The binder covers a largely helical surface on a transcriptional regulator from Eubacteriales, where aromatic and aliphatic side chains lie beside a polar border. The target sequence may represent a single domain of the protein.

Target: MSEYLTEWFQGFEKGINSLDQKAKESFFYSCGRNCVEIGVKKVYEELYIDSGKKLDTFFLRLNEMKTVGGEIVNPGKVYDITFSHCVCELHRQGYIHSDCICECSRQSIIHVMKSLEPELQMQVDKISTVLGGGKECRFRISIEEDA

Starting minibinder, 94 residues: GDEENLAILQDLAEQFDELLEEVGKMTMPEMMMINSLLVGFRDLVRLTAEEIEERIAAGDEDYSEEQYNKRKEMADNFQDNVDRIRKFIEMANQ

Co-folded model of the target and the binder:
Amino acid sequence: MSEYLTEWFQGFEKGINSLDQKAKESFFYSCGRNCVEIGVKKVYEELYIDSGKKLDTFFLRLNEMKTVGGEIVNPGKVYDITFSHCVCELHRQGYIHSDCICECSRQSIIHVMKSLEPELQMQVDKISTVLGGGKECRFRISIEEDA
Amino acid sequence: GDEENLAILQDLAEQFDELLEEVGKMTMPEMMMINSLLVGFRDLVRLTAEEIEERIAAGDEDYSEEQYNKRKEMADNFQDNVDRIRKFIEMANQ
Repeated sequence: MSEYLTEWFQGFEKGINSLDQKAKESFFYSCGRNCVEIGVKKVYEELYIDSGKKLDTFFLRLNEMKTVGGEIVNPGKVYDITFSHCVCELHRQGYIHSDCICECSRQSIIHVMKSLEPELQMQVDKISTVLGGGKECRFRISIEEDA
Repeated sequence: GDEENLAILQDLAEQFDELLEEVGKMTMPEMMMINSLLVGFRDLVRLTAEEIEERIAAGDEDYSEEQYNKRKEMADNFQDNVDRIRKFIEMANQ
């Protein structure tokens, strides 16, 4: 059974990696949104409220969680969210071995941040992933200032 | 481009058709993850169909109703598989 899924996901990885970047982004936008709506988004929303709706406090308090960490890179402007191991169920089960699915995680972080602060303009960058050979998954959230 | 993406998406649609024959052997987390992937592809294909529809309406002769219908049919196939796997998820929760 899991051997069948392992082989199936090998074909899936080849297919998704062959799509052009625009198509991959569109796919992962919807996939990432669906992945966080199941429950984890609510956990972050509650932590944000408990942090007085202040981003500096929120990112520092991520460190109170088991597998998540937060760093203030530049107060009020740039933050990192880190994961000590891959949060993707497909990787934890051994089905996925390339970091193409990490775009799903990036989109999920965007959805969470928009849920916390709907008016906030931001950019989320993938700094490192366990699937990409890093020791941890690290995403950088940069708050954009309008002119 | 578009032709290469379409061939890849058609191949993936066929792979999902085969996968869904094994859904009864999946765990709940596996079914929920497959559901998310199916939703992602359905929405991607729907978006491309909408873009083609807009181009046809704008008079772009490079786009045809045949191209639109092909994407619509593929999106419907992904939706059928979304409906199938959600039925299994609901049965498992009873």

All structures and changes in binding described here are computed from predicted interfaces, not measured. Each mutant is compared with the parent sequence, the best design up to that point, and every replacement is in the binder.

## Mutant 1

L12→K + L37→I alters two leucines: L12 in helix 1 touches target F12 and G15, and L37 in helix 2 touches target F9 and F12. The mutant ranks worse. The binder shifts, K12 finds no steady contact, and I37 meets target W8, F9 and F27. A charge probably suits this nonpolar patch poorly, though either replacement could be responsible.

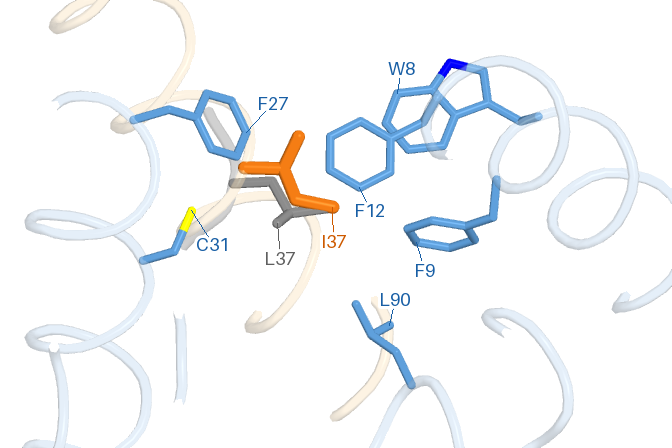
L37→I near target W8, F9, F12 and F27, with the old side chain gray, the new one orange and target residues blue. Here and below, any dashes link polar atoms that lie close in one sampled model; the text follows the consensus of the predictions, so the two can differ.

## Mutant 2

In I8→M + M26→F + F41→Y, I8 starts against target G15, S18 and L19, loop residue M26 has no steady partner, and F41 rests on target F12, I16 and F27. This combination ranks worse. F26 reaches target L5, but M8 keeps only target G15 and Y41 loses target I16. The lost packing may outweigh the gain.

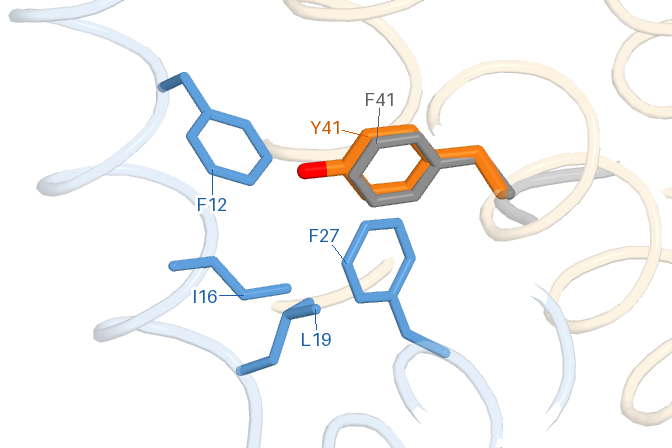
F41→Y beside target F12, I16, L19 and F27.

## Mutant 3

Q15→N + G40→N replaces a glutamine that packs and forms a backbone hydrogen bond with target W8, and a glycine that grazes target F27, S30 and C31. It ranks far worse, and no reliable complex is predicted. Position 40 may lack room for a side chain, but there are no contacts to confirm this.

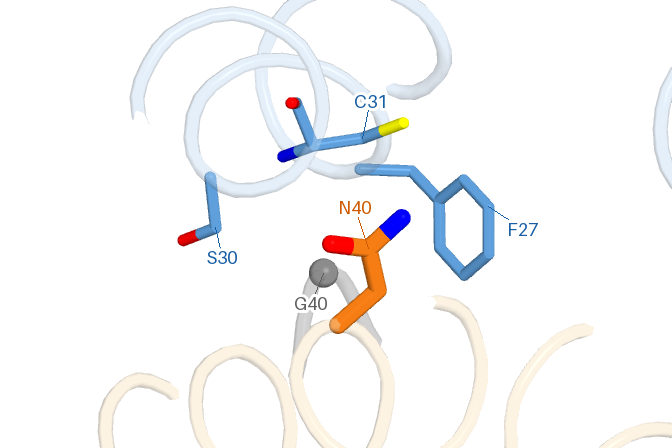
G40→N with target F27, S30 and C31.

## Mutant 4

Before N5→L + S36→N, N5 touches target L19 and hydrogen-bonds to target D20, while S36 hydrogen-bonds to target N34. The pair ranks worse. L5 only brushes target L19, whereas N36 keeps the bond to target N34 and adds one to the backbone of target C31. Lost bonds at position 5 or added bulk at 36 could explain the decline.

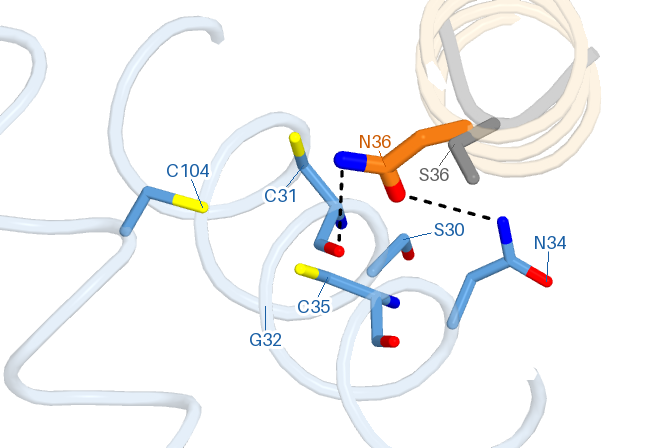
S36→N among target C31, N34 and C35.

## Mutant 5

V39→G + F41→Y changes helix 2, where V39 lightly touches target S30 and F41 sits against target F12, I16 and F27. The result ranks far worse, with no dependable placement of the binder. Glycine may destabilize the helix, and the tyrosine hydroxyl may be costly to bury.

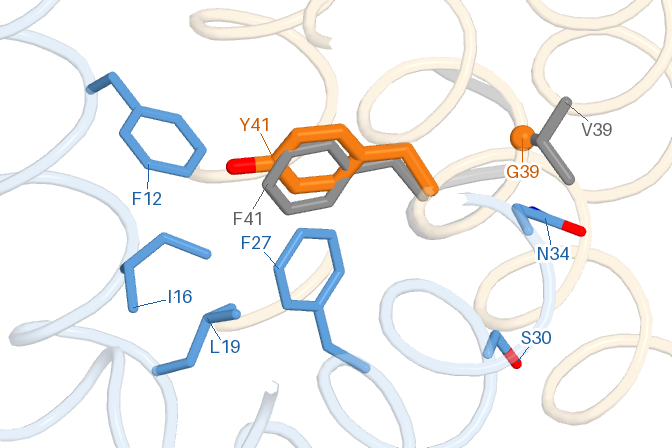
V39→G + F41→Y with target F12, I16, F27 and S30.

## Mutant 6

I8→Y + L19→K + M33→L affects I8 on target G15, S18 and L19, binder L19 on target W8, and M33 on target E89 and L90. It ranks worse than the parent sequence. L33 retains its partners, but Y8 touches only target G15 and K19 trades target W8 for Y4. Poorer hydrophobic packing along helix 1 is a likely cause.

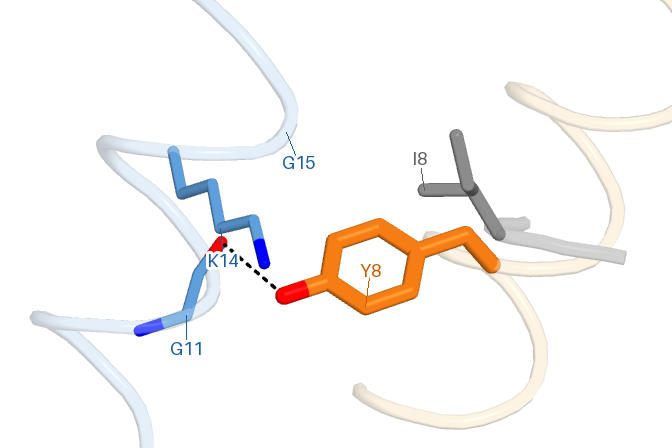
I8→Y near target G11, K14 and G15, with the old binder overlaid on the new pose.

## Mutant 7

S36→D + L37→P replaces neighbors that respectively hydrogen-bond to target N34 and contact target F9 and F12. The mutant ranks worse. D36 preserves the bond, but the binder moves and P37 only skims target W8, F12 and F27. Proline within helix 2 probably distorts it while removing the leucine's packing.

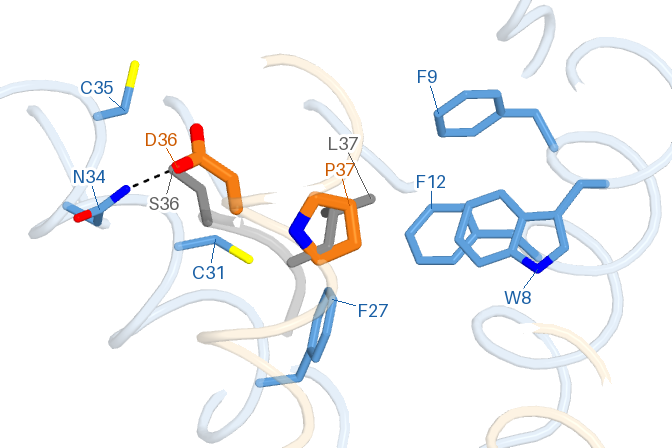
S36→D + L37→P with target W8, F9, F12, F27 and N34.

## Mutant 8

In N5→L + K25→V, the old asparagine engages target L19 and D20, and the lysine touches target M1. The ranking is about the same. L5 makes only glancing contact, V25 has no steady partner, and binder R86 gains a hydrogen bond to target N34. The bonds to target D20 appear dispensable, which casts suspicion on S36→N in mutant 4.

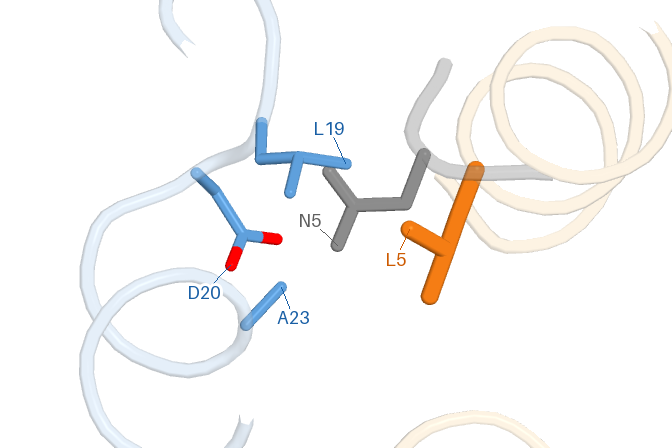
N5→L beside target L19, D20 and A23.

## Mutant 9

N35→H + F88→E changes a helix 2 residue that scarcely reaches target N34 and a helix 3 residue with no steady target contact. This mutant ranks better and becomes the parent sequence. H35 hydrogen-bonds to target N34 and leans on target I38, and binder S36 gains a bond to the backbone of target C35. Histidine's polar ring plausibly suits this mixed surface. E88 remains off the interface, although an indirect contribution is possible.

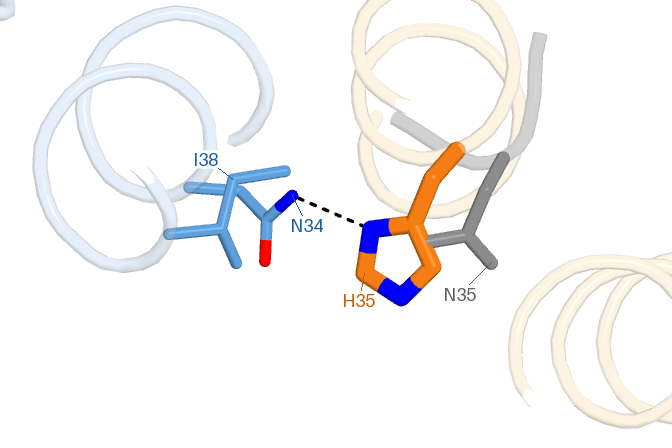
N35→H with target N34 and I38.

## Mutant 10

Q15→M + L19→F + H35→L replaces two helix 1 residues lying on target W8, along with the histidine that engages target N34 and I38. Together they rank worse. M15 adds target G11 and F19 adds target L5 and F9, but L35 merely grazes target N34. Losing the histidine's interactions seems to cost more than the extra packing returns.

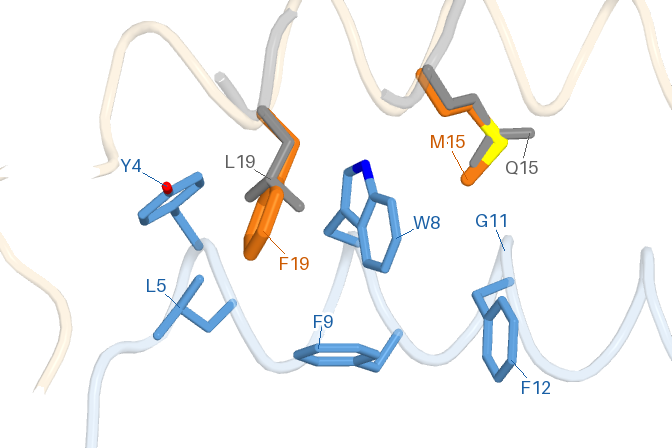
Q15→M + L19→F around target L5, W8, F9 and G11.

## Mutant 11

Before N5→E + M26→L + E30→P, N5 engages target L19 and D20, M26 lacks a steady contact, and E30 hydrogen-bonds to target Y95. The mutant ranks better, and all three replacements enter the parent sequence. E5 keeps only target L19, L26 reaches target L5, and P30 settles against target E89 and L90. New nonpolar packing may explain the gain, though no replacement is isolated. Proline is generally better tolerated near the start of a helix, as here, than farther in, as at position 37.

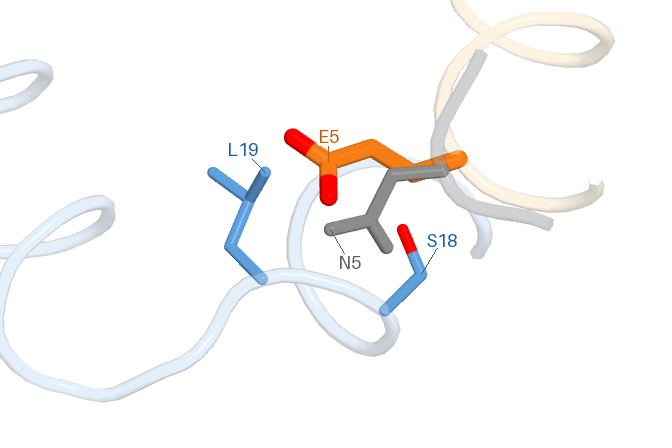
N5→E near target S18 and L19, with the old binder overlaid on the new pose.

## Mutant 12

M33→Q + L37→F alters M33, now against target L90 and I101, and L37, now against target F9, F12, F27 and I101. It ranks about level with the parent sequence, which is retained. Q33 hydrogen-bonds to the backbone of target V87, and F37 additionally reaches target C31, L90 and I96. The contacts do not explain why this brings no gain.

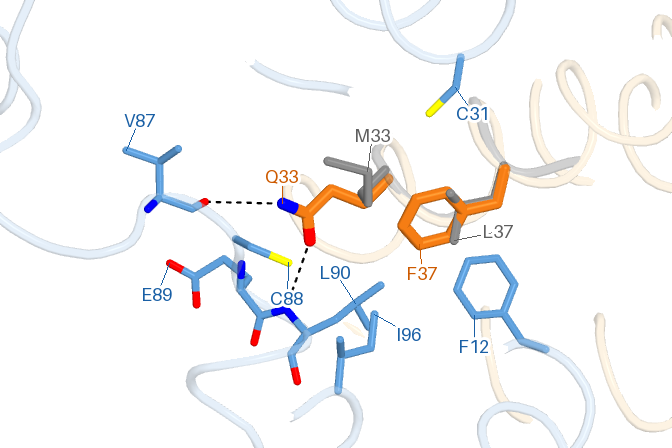
M33→Q + L37→F among target F12, C31, V87, L90 and I96.

## Mutant 13

L26→T + L37→M + L47→E removes three leucines: L26 on target L5, L37 on target F9, F12, F27 and I101, and L47 just touching target S26. This set ranks far worse. T26 has no steady contact, M37 exchanges target F9 and I101 for L90, and E47 hydrogen-bonds to target S26. Binder E5 also lies near the like-charged target D20. Lost packing and repulsion may both contribute.

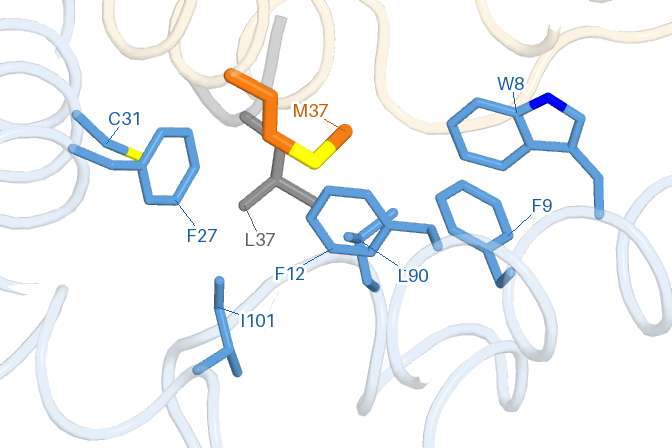
L37→M with target F9, F12, F27, L90 and I101.

## Mutant 14

H35→Y + S36→N + V39→I changes residues clustered on target N34, with H35 also touching target I38 and S36 target C31 and C35. The mutant ranks far worse, and its binding mode cannot be predicted with confidence. Each replacement is larger, so crowding is plausible.

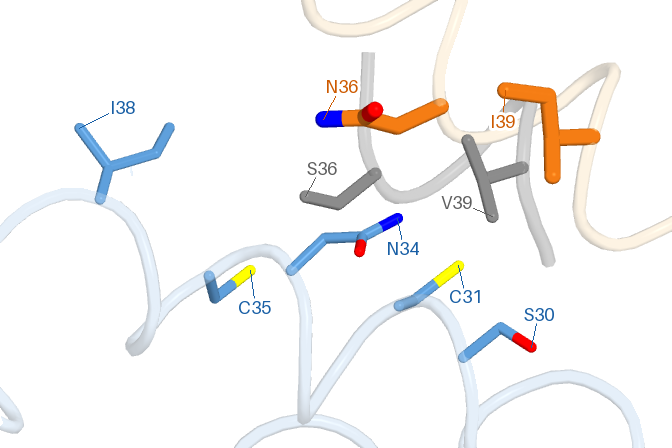
S36→N + V39→I near target C31, N34, C35 and I38.

## Mutant 15

L37→F + K72→Q replaces the leucine on target F9, F12, F27 and I101 and a helix 3 lysine without steady target contact. It ranks far worse. F37 adds target C31 and L90 and Q72 stays unengaged, but the binder shifts, and its E5 and I8 lose their packing. Given mutant 12, the ring's fit may depend on position 33, although an effect of K72→Q cannot be excluded.

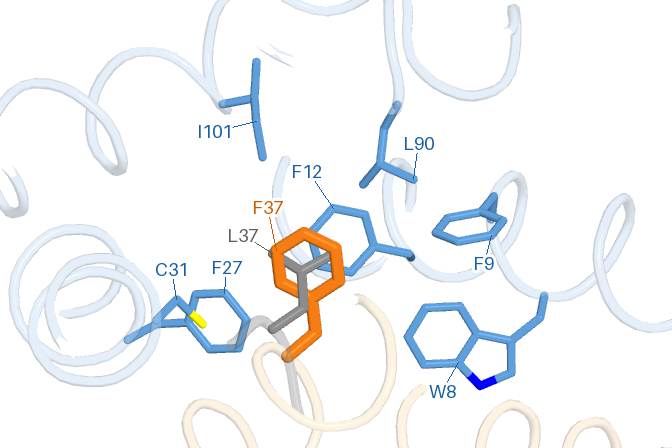
L37→F among target F9, F12, F27, C31, L90 and I101.

## The best design and what the target favors

Mutant 11 is the best overall. It carries N5→E + M26→L + E30→P + N35→H + F88→E, ranks far better than the starting design, and has a confidently predicted interface.

Final sequence: GDEEELAILQDLAEQFDELLEEVGKLTMPPMMMIHSLLVGFRDLVRLTAEEIEERIAAGDEDYSEEQYNKRKEMADNFQDNVDRIRKEIEMANQ

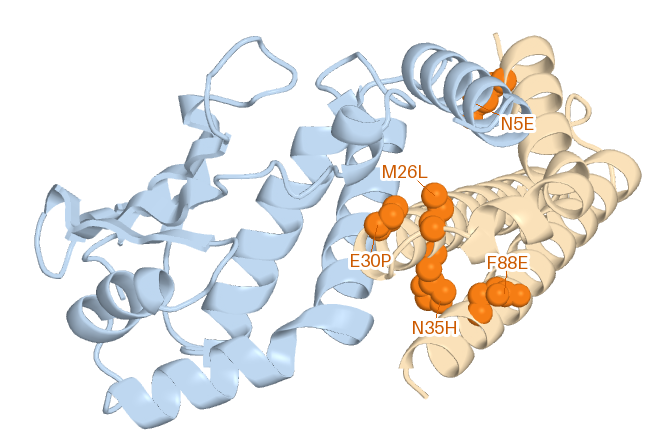
The final complex, with the target pale blue, the binder pale orange and side chains that differ from the start as orange spheres.

The predictions favor a hydrophobic center, with binder L12, L19, I34, L37 and F41 covering target W8, F9, F12 and F27, and binder I8 lying over target G15. No mutant that replaces leucine at 37 ranks better, even when it makes more contacts. Toward the edge, binder L26 and P30, which arrive together, extend the packing to target L5 and L90.

Around target N34, the predictions favor polar side chains of suitable size: histidine at binder position 35, which both hydrogen-bonds and packs, and a small serine at 36. Position 5 appears more permissive.

Because every mutant combines replacements, the individual liabilities remain inferences. The predictions argue against lysine at binder positions 12 and 19, tyrosine at 41, helix-disrupting residues at 37 and 39, and added bulk at 36 and 40.